Mutating a nanobody against a cupin domain protein

The target is a cupin type-2 domain-containing protein from Coriobacteriia.

Target sequence: MMIDFSSVEAVSHTNFKGGTGSVTMQAVDDGSVRVMRATLHPHSSLGLHRHMGDAEVAYVLSGTGRIIDDGIERPLTPGALTYCPNGKEHQIVNDGDEDLVVLAVIPRLSDEHPAE

Starting nanobody, numbered sequentially along the chain: QVQLVESGGGLVQAGDSLRLSCAASGRTEGLFLMGWFRQAPGKERERVASILPFIDDTDYADSVKGRFTISRDNAKRTLYLQMNTLKPEDTAVYYCAAKDVFDEDYWGQGTQVTVSS

All structures here are computed, and so is every verdict on whether a mutation strengthens, weakens or preserves binding; nothing is measured.

1. Leu33→Trp changes a CDR1 residue that rests against target Pro114. The prediction flags no real change in affinity, so the starting design remains the current lead. Trp keeps Pro114 and also reaches target Ala115, but covering more of this loop apparently earns little.

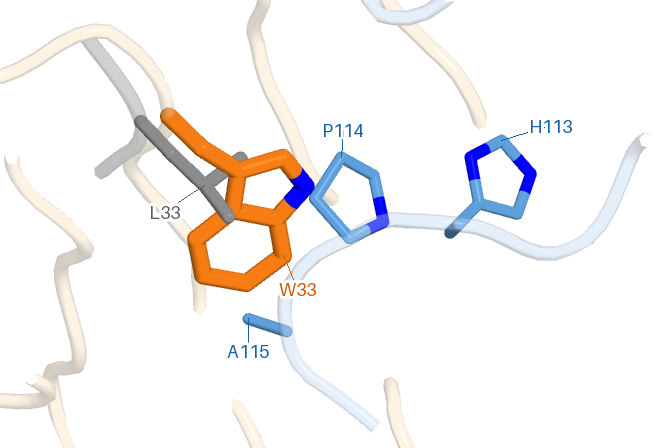
Leu33→Trp beside target His113, Pro114 and Ala115, with the old side chain gray, the new one orange and target residues blue. Each close-up shows one of several predicted models, with close polar atoms joined by dashes; the text goes by what most predictions agree on, which may be fewer bonds.

2. Gly30→Thr, also in CDR1, replaces a residue that only grazes target Val11. The Thr30 form is predicted to grip the target more tightly and becomes the current lead. Thr hardly touches Val11 either, so direct contact doesn't explain the gain. Replacing a flexible glycine may steady the loop.

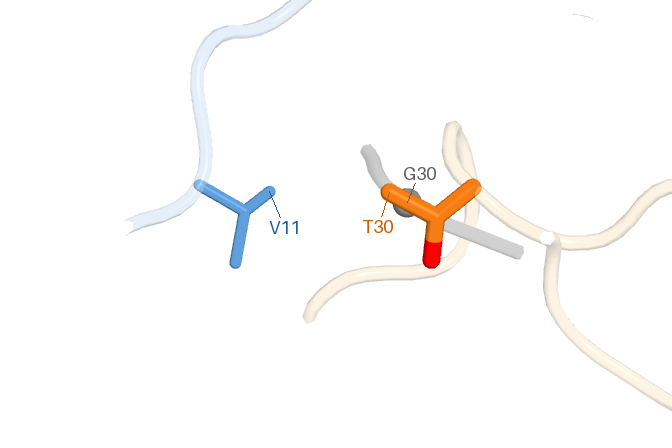
Gly30→Thr near target Val11.

3. Glu29→Ser removes a CDR1 carboxylate that sits close to another, target Glu9. With Ser in place, the binder is expected to bind more tightly, and the mutation joins Thr30 in the current lead. Ser hydrogen-bonds to Glu9, so the likely benefit is trading like-charge repulsion for a favorable polar contact.

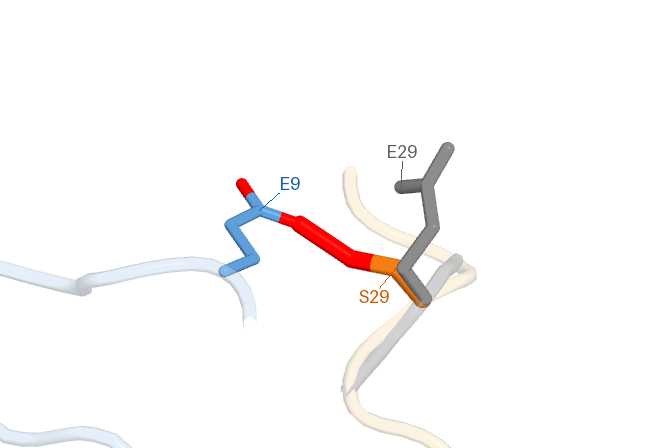
Glu29→Ser beside target Glu9.

4. Thr58→His alters a CDR2 residue in marginal contact with target His113. Predicted affinity stays about level, and Thr is kept. His58 finds no consistent partner on the target, which suggests this position lies too far out to matter much.

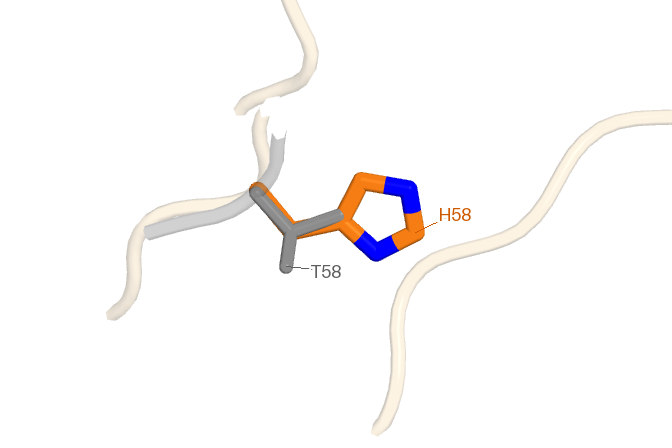
Thr58→His, with no target residue near enough to be drawn.

5. Ser29→Lys puts a positive charge in place of the hydroxyl bonded to target Glu9. This form is modelled to hold on about as tightly, so Ser stays. Lys lies against Glu9 without forming a salt bridge. Since both do similarly, the earlier gain probably owes much to simply removing the acid.

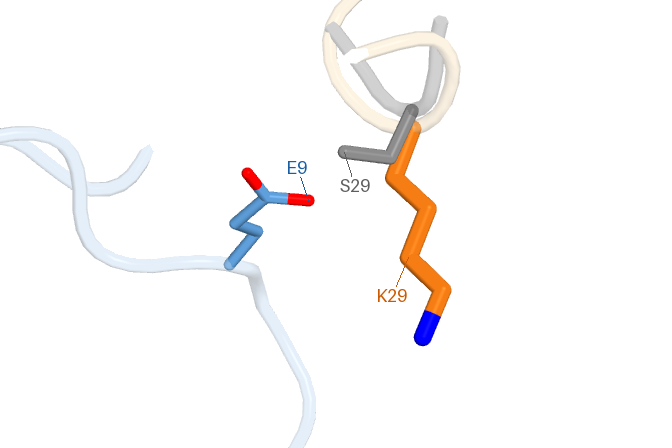
Ser29→Lys beside target Glu9.

6. Lys99→His changes a CDR3 residue that just brushes target Glu116. The variant is predicted to bind far more loosely and is dropped. His settles against target Ala115, and the contacts don't account for so large a loss. Lys may offer longer-range attraction to Glu116, or help hold CDR3 in shape.

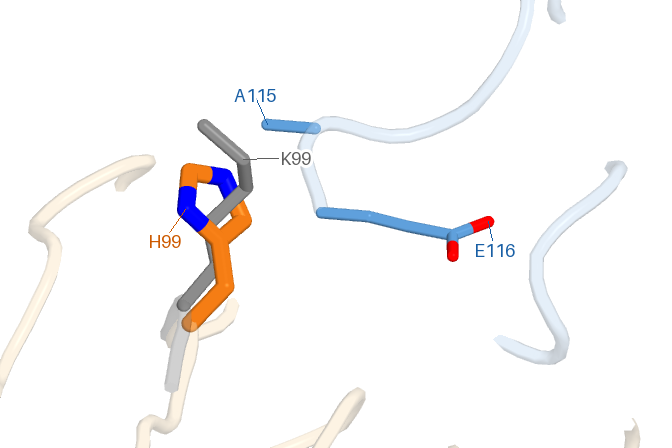
Lys99→His near target Ala115 and Glu116.

7. Leu33→Phe tries another aromatic at the position touching target Pro114. It comes out as a likely no-op for affinity, and Leu remains. Phe keeps the Pro114 contact, which binder Lys99 now shares, while binder Leu52 loses target Asp30. Position 33 seems to tolerate larger hydrophobes without rewarding them.

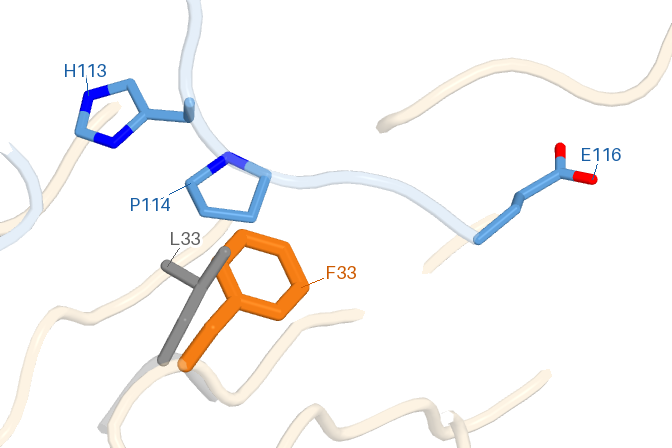
Leu33→Phe beside target His113, Pro114 and Glu116.

8. Leu52→Pro replaces a CDR2 side chain nestled against target Asp30, Gly31 and His113. The Pro52 form is predicted to grip far less tightly and is discarded. The complex can no longer be modelled with confidence, so there are no contacts to interpret. Proline restricts the backbone and lacks an amide hydrogen, and may distort the base of CDR2.

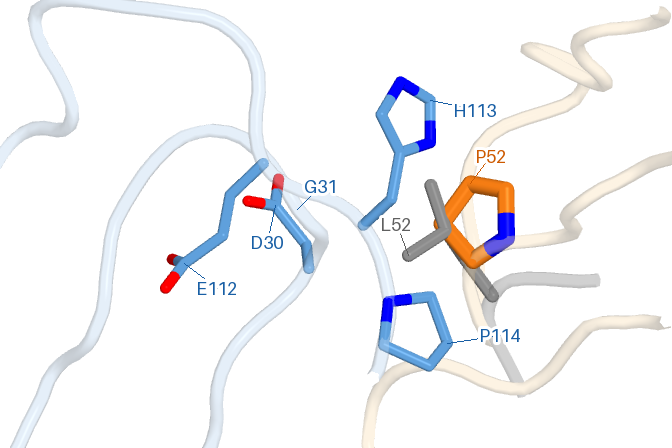
Leu52→Pro with target Asp30, Gly31, Glu112, His113 and Pro114.

9. Phe54→Leu shrinks a CDR2 residue that lies across target Met1, Ile3, Val28, Asp29 and Asp30. Computed binding tightens, and Leu54 is carried into the current lead. Leu keeps Met1, Val28 and Asp30, and binder Val101 now reaches Val28 too, although binder Leu33 and Leu52 let go of target Pro114 and His113, respectively. The smaller hydrophobe plausibly lets the binder seat better around Val28.

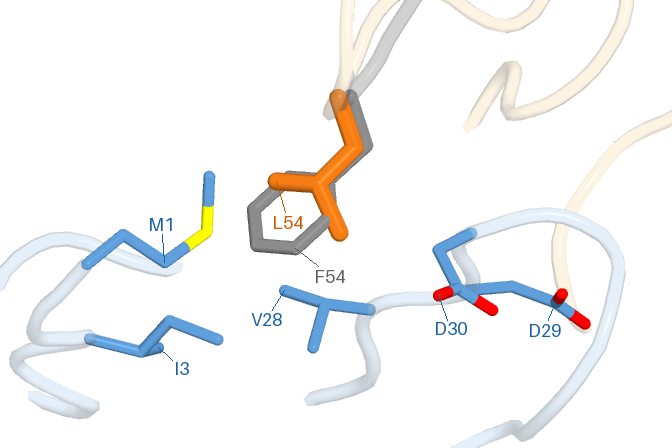
Phe54→Leu among target Met1, Ile3, Val28, Asp29 and Asp30.

10. Phe102→Asn swaps out the CDR3 ring that rests on target Val11, His13 and Met25. The prediction flags a large affinity loss, so Phe stays. Asn makes only glancing contact with Val11 and His13 and misses Met25. A short polar amide is presumably a poor cover for this largely nonpolar strand surface.

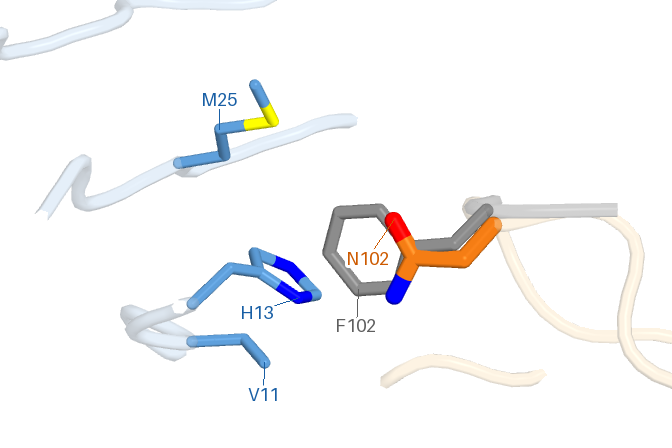
Phe102→Asn facing target Val11, His13 and Met25.

11. Leu54→Lys introduces a charge where Leu touches target Met1, Val28 and Asp30. The Lys54 form is expected to hold the target much less tightly and is rejected. Lys retains only Asp30, with no salt bridge. Binder Leu52 and Ile55 lose Asp30 and Val101 loses Val28, while contacts with target His113 and Pro114 return. Nonpolar packing seems to count for more here than the nearby acids.

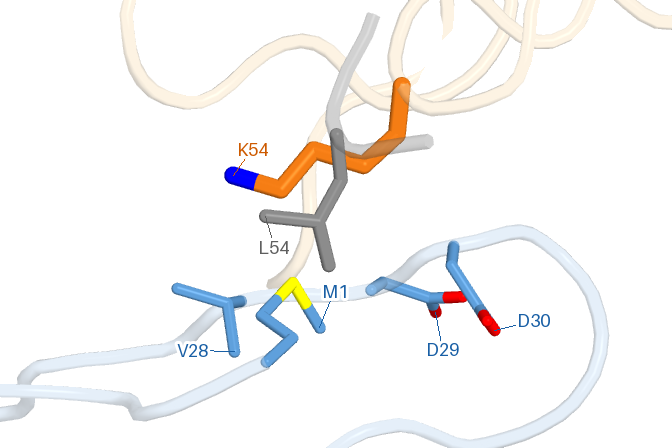
Leu54→Lys near target Met1, Val28, Asp29 and Asp30.

12. Phe102→Val puts a small hydrophobe in place of the ring on target Val11, His13 and Met25. With Val, the binder is predicted to bind more loosely, and the current lead is unchanged. Val touches target His13 and Phe16 but gives up Val11 and Met25. The loss is milder than with Asn, suggesting that nonpolar character helps but size matters too.

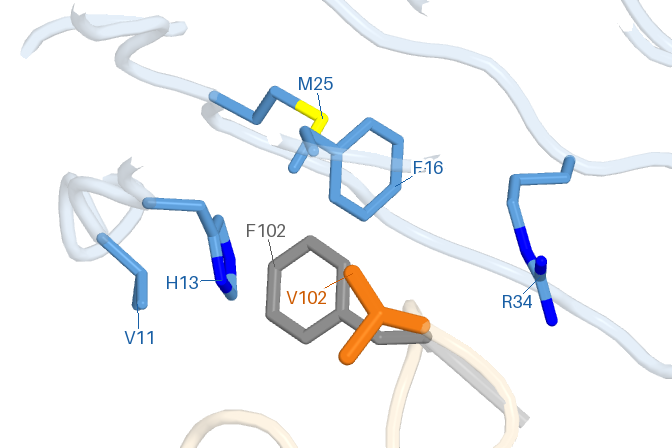
Phe102→Val with target Val11, His13, Phe16, Met25 and Arg34.

13. Ser50→Tyr enlarges a CDR2 residue that has no steady target contact in the current lead. Computed affinity is essentially unchanged, so Ser is retained. Tyr both stacks against target His113 and hydrogen-bonds to it, and binder Arg47 engages His113 as well. These additions may count for little because they fall on the target's C-terminal tail, which could be mobile.

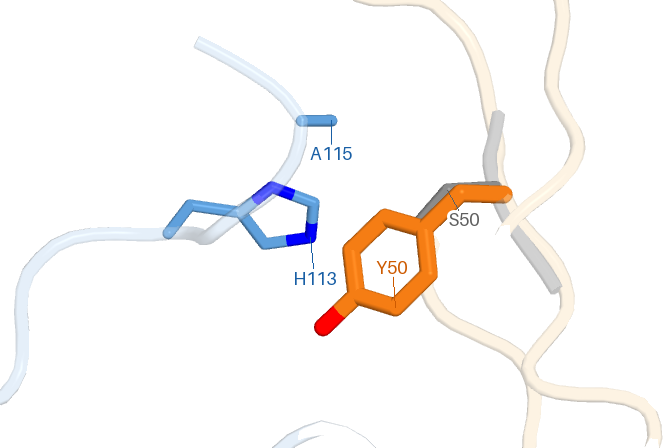
Ser50→Tyr beside target His113 and Ala115.

14. Asp103→Ser removes the CDR3 carboxylate that forms a salt bridge with target Arg34. The Ser103 form is modelled to grip less tightly, and Asp is kept. Ser still hydrogen-bonds to Arg34, so the loss most likely reflects the missing charge.

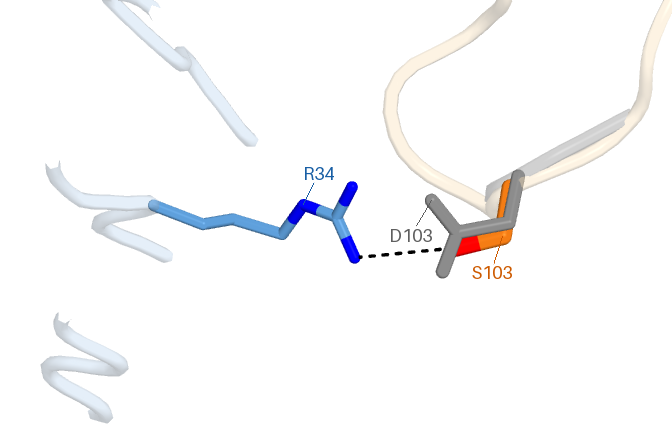
Asp103→Ser beside target Arg34.

15. Val101→Lys changes a CDR3 residue whose side chain sits on target Ala27 and Val28 and whose backbone hydrogen-bonds to target Arg34. Predicted binding becomes far looser, and the variant is set aside. No reliable bound arrangement emerges. A long cationic chain probably fits badly in a snug nonpolar spot next to an arginine.

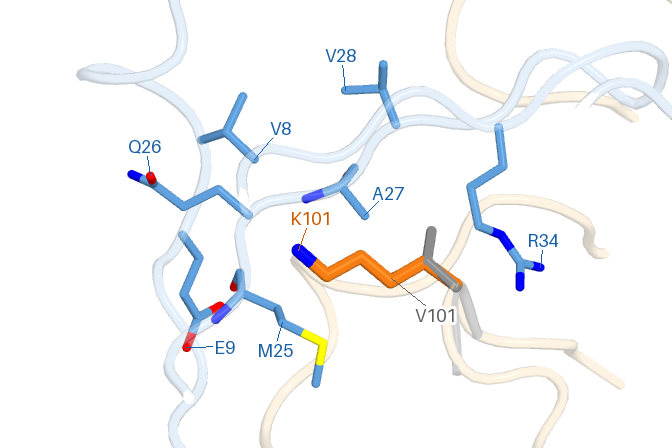
Val101→Lys laid onto the earlier design's pose, with target Val8, Glu9, Met25, Gln26, Ala27, Val28 and Arg34.

16. Leu54→Tyr puts a ring back at the position touching target Met1, Val28 and Asp30. This is flagged as a predicted affinity loss, so Leu stays. Tyr reaches the same residues, but binder Val101 loses Val28 and contacts with target His113 and Pro114 reappear. That resembles the Phe54 arrangement, supporting the idea that an aromatic is too bulky for the best fit.

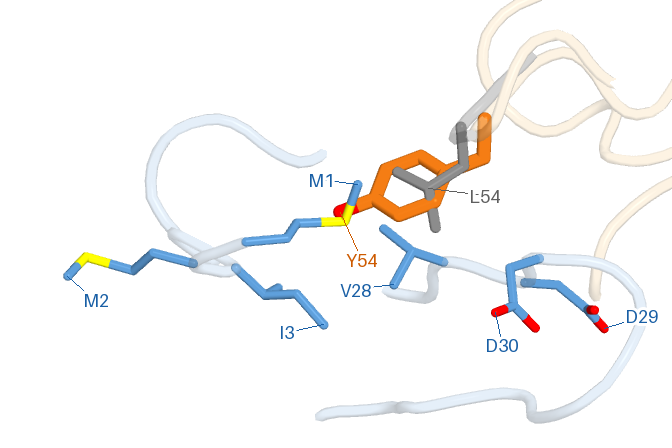
Leu54→Tyr among target Met1, Met2, Ile3, Val28, Asp29 and Asp30.

17. Thr30→Trp adds bulk where Thr only skims target Glu9 and Val11. The Trp30 form is predicted to grip much less tightly and is not kept. Trp lies on both residues and hydrogen-bonds to the Glu9 backbone, but binder Arg27 loses its own packing on them and its salt bridge to Glu9. The indole appears to displace a more valuable neighbor.

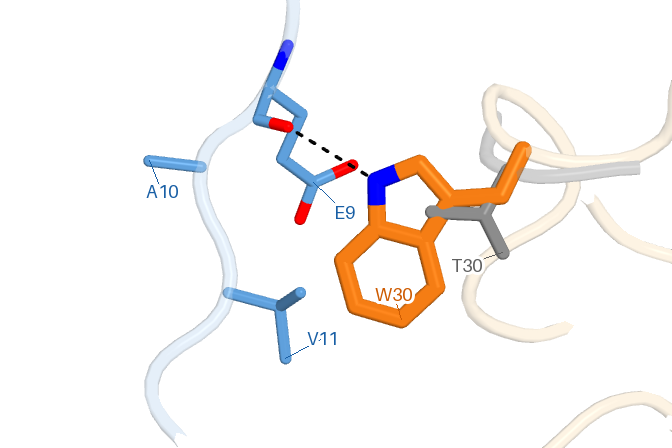
Thr30→Trp beside target Glu9, Ala10 and Val11.

18. Arg27→Phe replaces that CDR1 arginine, which lies along target Glu9 and Val11 and pairs with the Glu9 charge. With Phe there, the binder is expected to bind more loosely, so Arg remains. Phe makes no lasting target contact, and the missing salt bridge and packing are the likely cost. The loss is smaller than with Trp30, so displacing Arg27 may be only part of that variant's problem.

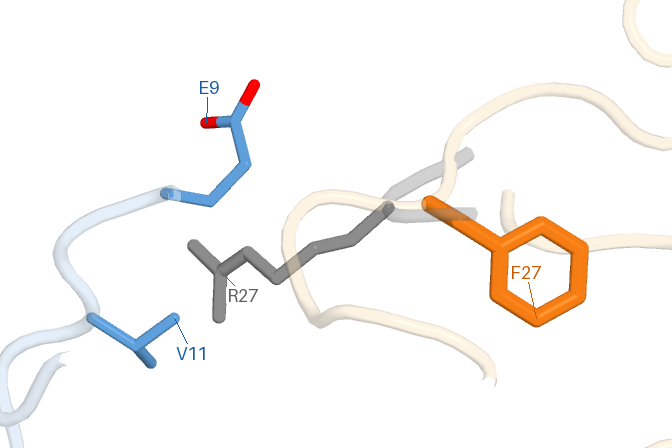
Arg27→Phe near target Glu9 and Val11.

19. Leu54→Glu places an acid at the site contacting target Met1, Val28 and Asp30. The prediction flags a large drop in affinity, and Leu is retained. Glu keeps Met1 and Asp30 but loses Val28, as does binder Val101, and binder Ile55 comes off Asp30. Repulsion from target Asp29 and Asp30 may contribute, but Lys also fares badly, so lost hydrophobic packing is the likelier common cause.

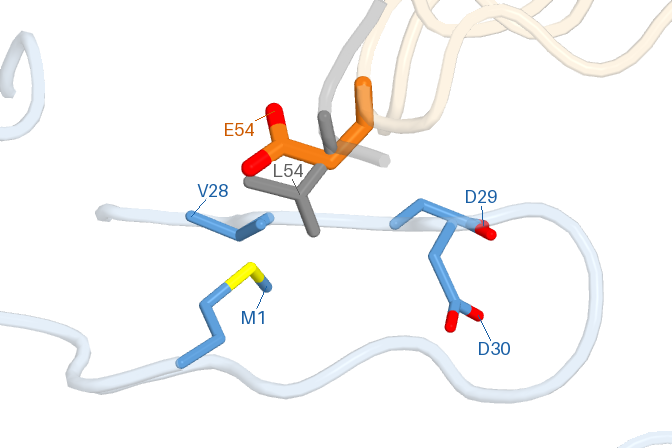
Leu54→Glu near target Met1, Val28, Asp29 and Asp30.

The best design overall is Glu29→Ser + Gly30→Thr + Phe54→Leu. It is predicted to bind far better than the starting nanobody, and its interface is modelled with confidence.

Final sequence: QVQLVESGGGLVQAGDSLRLSCAASGRTSTLFLMGWFRQAPGKERERVASILPLIDDTDYADSVKGRFTISRDNAKRTLYLQMNTLKPEDTAVYYCAAKDVFDEDYWGQGTQVTVSS

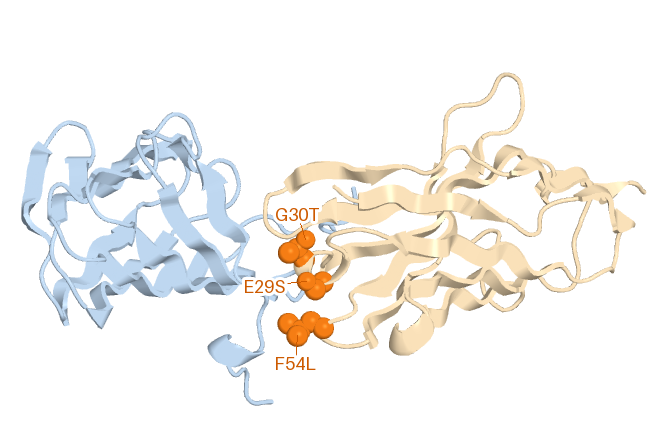
The whole final complex, with the target pale blue, the binder pale orange and the side chains that differ from the start as orange spheres.

For this target, the predictions favor a CDR3 that covers the exposed strands: compact, nonpolar Val101 on target Ala27 and Val28, a large hydrophobe like Phe102 over target Val11, His13 and Met25, and acidic Asp103 paired with target Arg34. Lys99 is worth keeping despite its slight contact.

In CDR2, they favor a medium aliphatic side chain at 54, against target Met1 and Val28, with Leu52 retained beside target Asp30 and Gly31. In CDR1, they favor Arg27 paired with target Glu9, a non-acidic residue such as Ser or Lys at 29, and a modest one such as Thr at 30.

They argue against either charge or an aromatic at 54, proline at 52, lysine at 101, small side chains at 102 and bulk at 30. Larger residues at 33, 50 and 58, facing the target's C-terminal tail, are tolerated but bring no predicted gain, even when they add contacts.